# Binder substitutions against a Digenea MD-2-related protein

The target is an MD-2-related lipid-recognition domain-containing protein from Digenea.

Target sequence: MLLPFVILTSLLSISLGQWMNPLYMDCGSKTGKVNSLEVVPCEGPSCTLHRGKNSTIKLGFQSNVFVQAGSVAVHGVIAHVPVPFSLDNSHICDFLTPSCPIQPNQLYMYTFSLLVHSSYPPIRLDIRWELRDDSGSDIACVQFPAQIHD

Starting minibinder: MEEPTEEELEEDGELIAKIIEKNGDNFDEEEVKYVLNFFIKYKLEIEIFEDDEEEEIEFDEDNLEKDIEELKSIFKALAKFGKQ

The two are predicted to dock like this:
């Protein structure tokens, strides 16, 4: 039932599914720009994150500056309050293709997977994901809507 | 009374996040009032899902202690999100 609805709305955009998985905004990319965002699984403009299952983010970007290492910062934004998420590994370079160091004006893909822990609250939020250069400025900043469910 | 700008909401939201992060479980009375006033003033709600039904957490002046405990619980759980 819902699949026909999603297909019909995607046809109006001449894009099947990719336009809607998810909708995102640029939240302040400064020393670079975002080229693409994909979240898997995600079946619409807002992503359902299933507790007990893995979710993967694929963030395509370019940097205007050389980046030796950089860092990653993630926040859950709830009612305009950006709650920081503590990643086990916030090193860009461990998840980057092609590898670090990041050269200016080249295309890169950041790919990160995490388990959505069963203790996470079942709430509606935005996910803000930032890749920062060596000075702490945002190379890429994306914010997209999500909800945490079982 | 004027509506807050998006910039004002974001700045205040960052201050709230710092207050929560700094204090852990130990809010003083002034901080409790500041956090609650933010949510009440802007009529902010948190959507939760219980048994596959959407519910909204609303904040009001009549339930100050209860509201703060609920906010602390939600934000504390989220701070653990990235731990694997």

All structures and outcomes here are computed predictions, unverified by measurement.

## Helix 3 and the contact with target H80

Binder F81, in helix 3, packs against target F85, L114, Y120 and I148 and makes a backbone hydrogen bond to Y120. Is F81M a better binder than the starting design, a worse one, or equivalent?

Result: A better binder, by prediction. M81 touches target V83, F85 and Y120, while binder E10 and Q84 gain hydrogen bonds to target H80 and S119. Some packing is lost, but flexible methionine may fit this hydrophobic patch more easily than a rigid ring. This becomes the working design, against which mutants are compared until another replaces it.

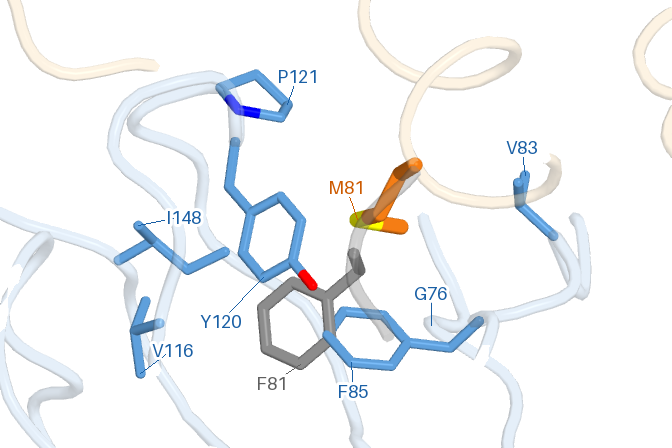
F81M near target V83, F85 and Y120, with the old side chain gray, the new one orange and target residues blue. Each close-up shows one of several predicted models, with close polar atoms joined by dashes; some don't hold up in repeat predictions, and the text doesn't count them.

Binder E70, in helix 3, has no steady target contact. Is E70K something I'd regret ordering?

Result: Not really; predicted binding is about the same. K70 also makes no lasting contact, which probably explains why the charge reversal is tolerated. Binder Q84 loses its bond to target S119 at no evident cost. The substitution is not kept.

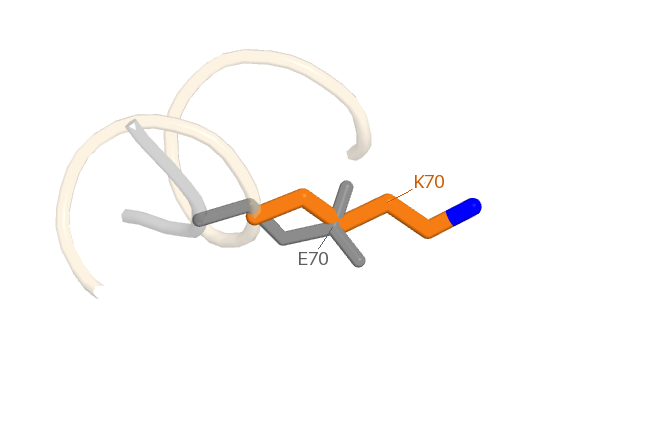
E70K, with no target residue close enough to draw.

Binder E10, in helix 1, hydrogen-bonds to target H80, and loop residue E45 grazes target A79. What is the expected binding outcome of E10A+E45K?

Result: Probably diminished binding. Alanine cannot make the H80 bond, while K45 still only grazes A79. The missing bond is a plausible cause, though neither substitution is tested alone. The working design stands.

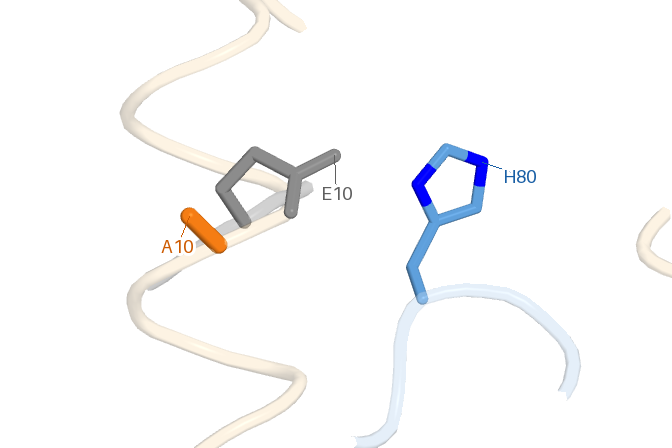
E10A beside target H80.

Binder A77, in helix 3, rests on target P121. Would you expect A77G to help the binder engage the target?

Result: No, modelled engagement seems unaffected. G77 just brushes target S119 and P121, suggesting that alanine's methyl group adds little. The mutant is set aside.

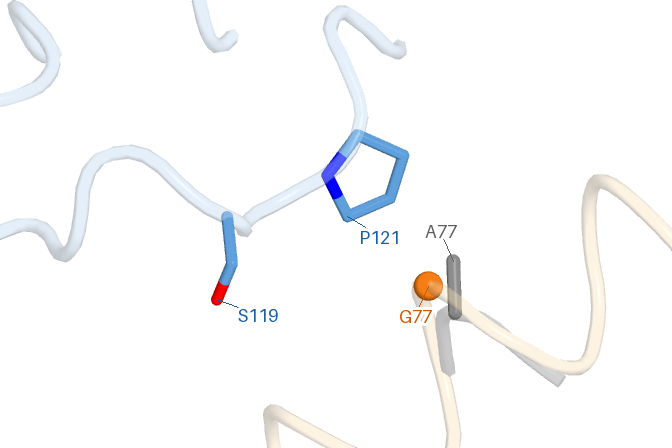
A77G near target S119 and P121.

## Around target P82 and P121

Binder A17, in helix 1, sits against target P82. Is A17L worth pursuing?

Result: No, it is predicted to bind far worse. L17 reaches target V83 and P84 instead. Binder E10 trades its bond with target H80 for a salt bridge to R128, and binder F38 leaves target V81. The larger side chain probably disturbs how helix 1 lies on this strand, so alanine stays.

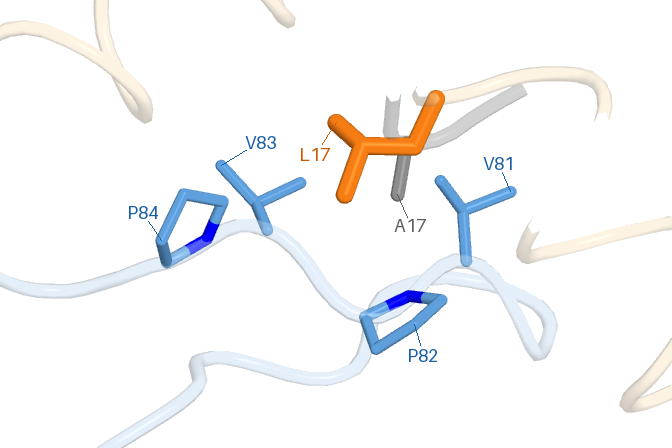
A17L along target V81, P82, V83 and P84.

Binder E14, in helix 1, also packs against target P82, while E45 lies at the edge of target A79. Is E14F+E45L better, worse or equivalent?

Result: A far worse binder, by prediction. The model cannot place it reliably on the target, so there are no new contacts to explain the loss. Both substitutions swap a charge for a hydrophobic group, and either could be responsible. Neither is kept.

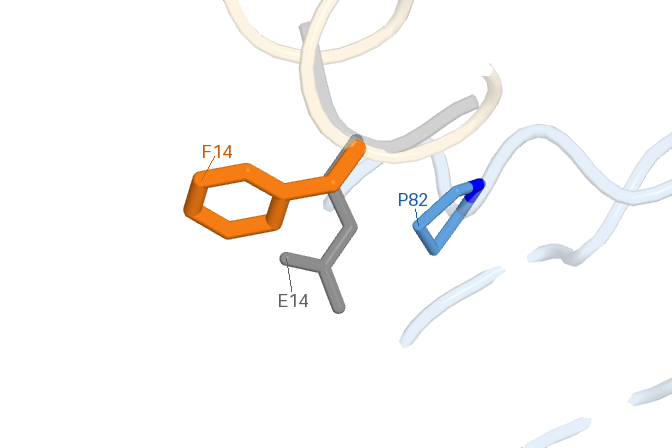
E14F beside target P82.

Back in helix 3, binder A77 touches target P121. Would I regret ordering A77V?

Result: Not really; computed binding hardly changes. V77 keeps the P121 contact. With glycine, alanine and valine performing alike, the position seems tolerant of small side chains. The working design is unchanged.

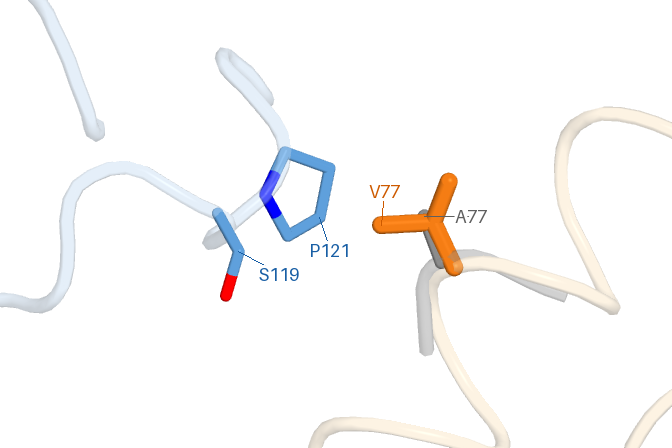
A77V near target S119 and P121.

## The hydrophobic center and the paired strands

Binder A17 touches target P82, and L78, in helix 3, packs against target I78 and V83. Binder E47, in strand 1, holds target R124 through a backbone hydrogen bond, packing and a salt bridge. What should we expect from A17I+E47Y+L78V?

Result: Probably greatly diminished binding, and no dependable bound structure emerges. The mutant enlarges position 17, removes the charge facing R124 and shortens a hydrophobic contact residue. Any of these could contribute, and none is carried forward.

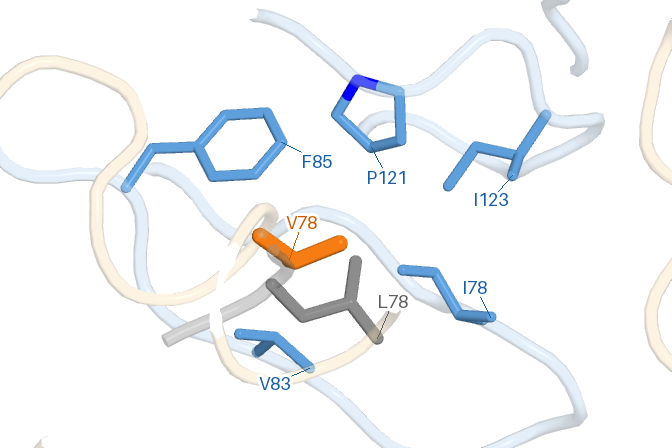
L78V among target I78, V83, F85, P121 and I123.

Binder F39, in helix 2, and loop residue L44 both touch target A79, while binder L78 meets target I78 and V83. Would you expect F39D+L44I+L78R to help engagement?

Result: No, it should hinder engagement severely. The model finds no convincing binding arrangement. Burying aspartate and arginine against nonpolar surfaces would cost them their hydration, a likely explanation that the combined mutant cannot confirm. It is dropped.

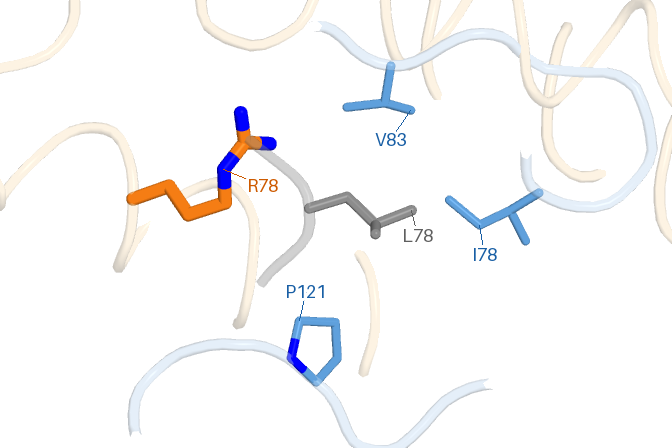
L78R laid onto the earlier design's pose, near target I78, V83 and P121.

Binder E21, in helix 1, packs against target P84, F39 against target A79, and L78 against target I78 and V83. Is E21Q+F39G+L78R worth pursuing?

Result: No, predicted binding is far worse, again with no trustworthy placement. L78R is common to this mutant and the previous one, but both also remove the F39 ring, so the blame cannot be divided. The working design stands.

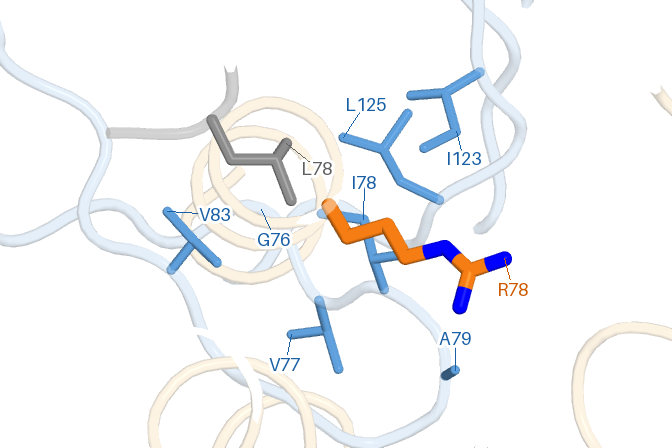
L78R laid onto the earlier design's pose, near target I78, V83, I123 and L125.

Binder E45 skims target A79. Binder F49, in strand 1, makes a backbone hydrogen bond with target P122 and packs against P122, I123, R124, Q147 and H149. Is E45W+F49R better, worse or equivalent?

Result: A far worse binder in the model, which leaves its position on the target uncertain. Arginine would replace a broad aromatic contact with a positive charge next to target R124, though the bulky W45 may also matter. Neither is kept.

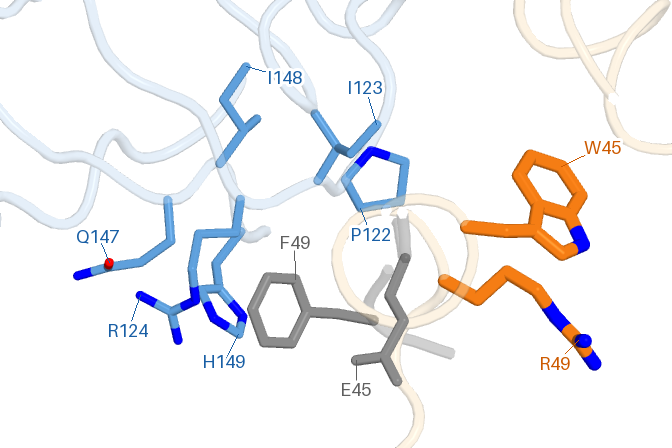
E45W+F49R laid onto the earlier design's pose, with target P122, I123, R124, Q147 and H149.

Binder A17 touches target P82, L44 touches target A79, and M81 lies against target V83, F85 and Y120. Is A17F+L44M+M81Y an order I'd regret?

Result: Probably; predicted binding gets much worse. The binder shifts, leaving F17 hardly touching target P82, M44 on A79 and H80, and Y81 on L114 and Y120. The outcome fits the earlier hints against bulk at 17 and a ring at 81, without isolating either. The mutant is dropped.

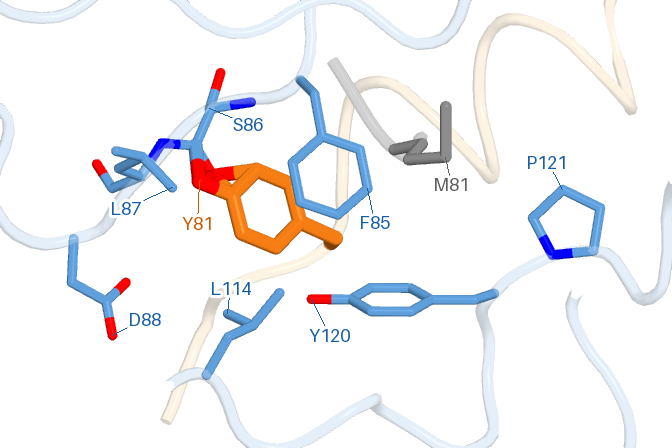
M81Y near target F85, L114, Y120 and P121.

## Helix 1 and the edges of the interface

Binder E11, in helix 1, and N37, in helix 2, make no lasting target contact. What is the expected outcome of E11N+N37D?

Result: Probably unchanged binding. Neither new residue engages the target, and both positions stay polar. The pair is not adopted.

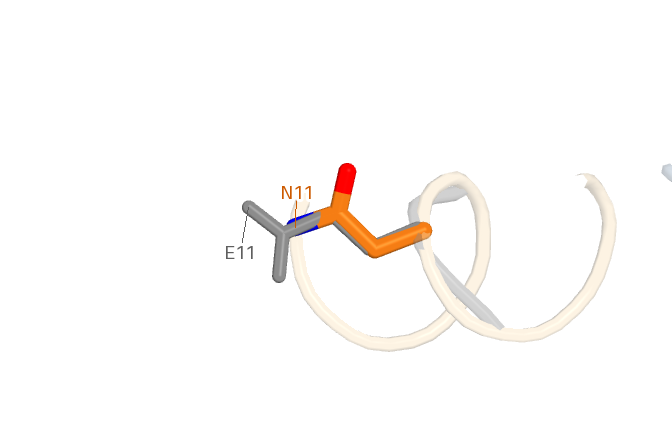
E11N, with no target residue near enough to show.

Binder D12, in helix 1, and K80, in helix 3, lack steady target contacts, and E45 grazes target A79. Would you expect D12M+E45K+K80I to help engagement?

Result: Yes, it should help greatly. M12 packs against target V81, and I80 against target H117, S119 and Y120, while K45 still only grazes A79. The binder shifts: I16 moves from target V81 to V83, A17 moves from P82 to P84, and L9 gains V81. The bond from binder E10 to target H80 disappears, so it is not essential in this arrangement.

New hydrophobic packing on two helices is the likely benefit, although no substitution can be credited alone. All three enter the working design.

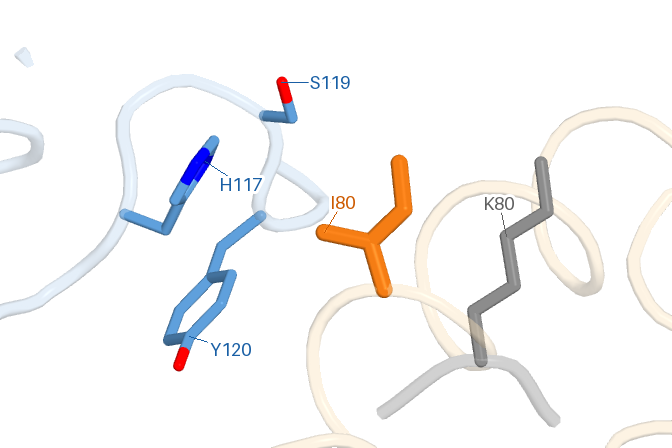
K80I against target H117, S119 and Y120.

## Strand 1 and nearby loops

Binder I48, in strand 1, now only brushes target P122 and I123. Is I48A worth pursuing?

Result: Not for binding, which is predicted to stay about the same. A48 makes similarly faint contact, and binder I46 picks up target I123, perhaps compensating for the lost bulk. Isoleucine stays.

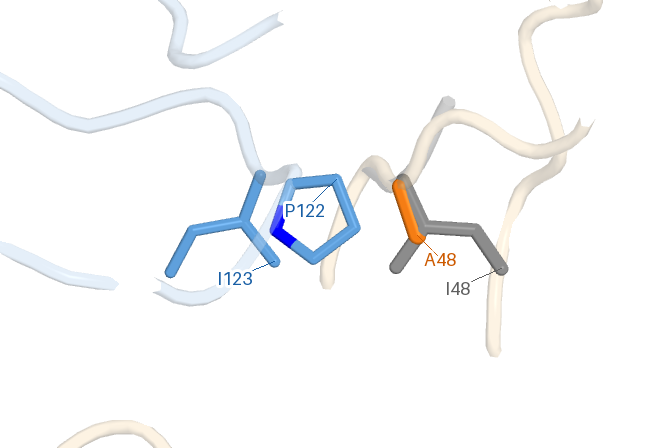
I48A beside target P122 and I123.

Binder L44 lightly touches target A79, H80 and V81. Binder F49 bonds to the backbone of target P122 and covers P122, I123, R124, Q147 and H149, and loop residue D52 also meets H149. Is L44V+F49L+D52S better, worse or equivalent?

Result: A worse binder, by prediction. L49 keeps the backbone bond but packs only against target Q147 and H149. V44 and S52 merely graze target A79 and H149, respectively, and binder F39 loses target A79 and V81. Together, the smaller side chains probably leave the interface underpacked. None is kept.

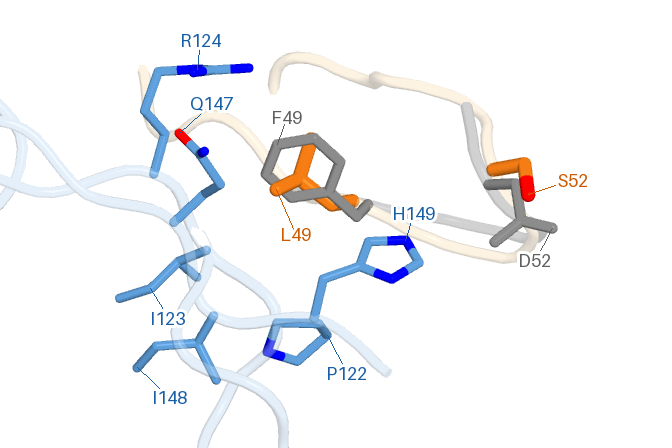
F49L+D52S near target P122, I123, R124, Q147 and H149.

Binder loop residues K43 and N63 have no steady target contact. Would I regret ordering K43G+N63T?

Result: Not really; binding is expected to be unchanged. G43 and T63 make no lasting contact either, and the loops appear to tolerate them. The working design stands.

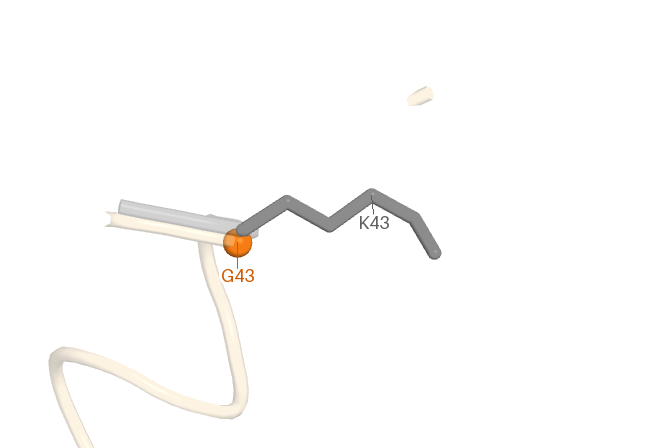
K43G, with no target residue within drawing range.

## Along helix 3

Binder G82, at the end of helix 3, brushes target F85 and S86. What is the expected outcome of G82Q?

Result: Probably unchanged binding. Q82 hydrogen-bonds to the backbone of target P84 and packs against F85, and binder M81 gains target I148. These added contacts do not explain the flat outcome. Glycine stays.

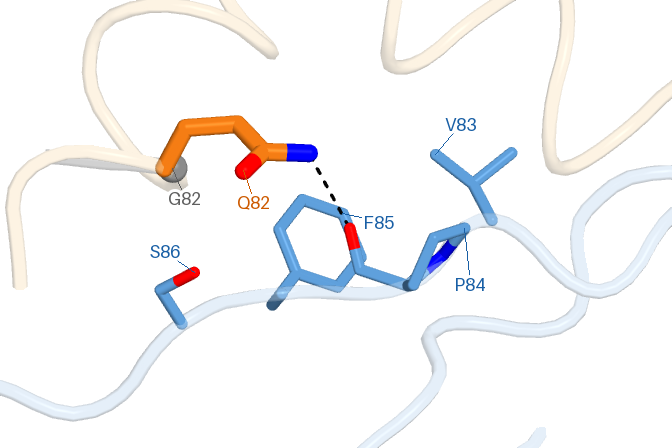
G82Q near target V83, P84, F85 and S86.

In helix 3, binder L64 has no steady target contact, and A77 rests on target P121. Would you expect L64Y+A77G to help engagement?

Result: Yes, it should help. Y64 makes no lasting contact, and G77 only skims target S119, Y120 and P121, but binder I46 gains target I123 and M81 gains target I148. Similar gains appeared in neutral mutants, so the contacts leave the improvement unexplained. A77G alone was neutral in an earlier background, so the benefit could come from L64Y, the pairing or the changed background. Both join the working design.

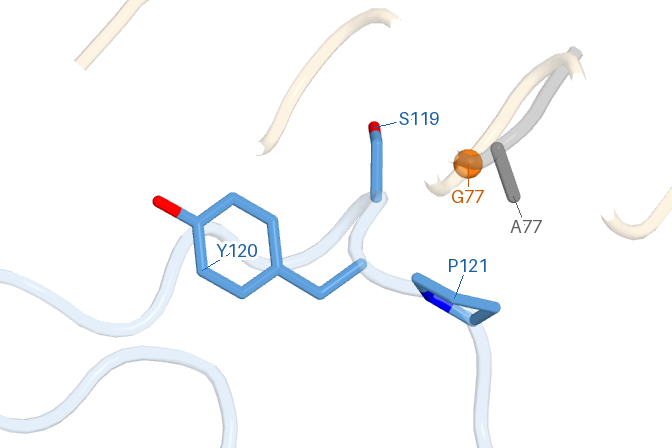
A77G near target S119, Y120 and P121.

## What the target favors

The best design overall carries D12M+E45K+L64Y+A77G+K80I+F81M. It is predicted to bind far better than the start, with a confidently modelled interface.

Final sequence: MEEPTEEELEEMGELIAKIIEKNGDNFDEEEVKYVLNFFIKYKLKIEIFEDDEEEEIEFDEDNYEKDIEELKSIFKGLAIMGKQ

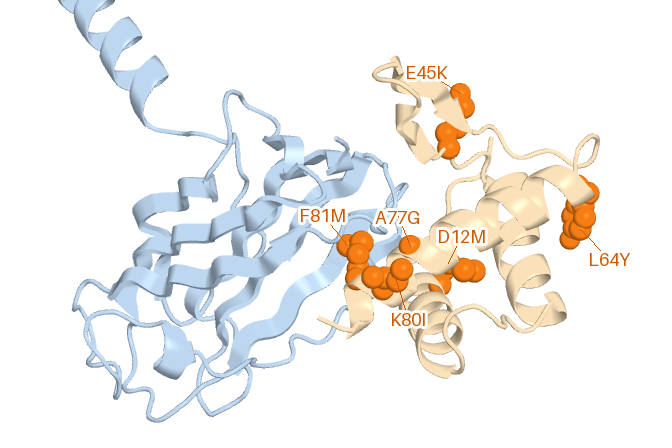
The final complex, with the target pale blue, the binder pale orange and side chains that differ from the start as orange spheres.

The predictions favor hydrophobic cover for the target's I78–F85 stretch, supplied by binder L9, M12, I16, F39, I46 and L78, with a small alanine at 17. Around target Y120 and P121, they favor flexible methionine over phenylalanine at binder 81, and the best design adds a nonpolar I80. Binder 77 accepts several small residues.

Along the target's P122–R124 stretch, the favored arrangement pairs backbones through binder E47 and F49. Acidic binder residues E47 and E54 form salt bridges with target R124, and the F49 ring extends to target Q147 and H149.

The predictions argue against bulk at binder 17 and, less certainly because the substitutions come in combinations, against charge at 39 or 78, glycine at 39, shortening L78 or losing the ring at 49. Polar swaps away from the interface make little predicted difference, and an extra hydrogen bond does not by itself promise a gain.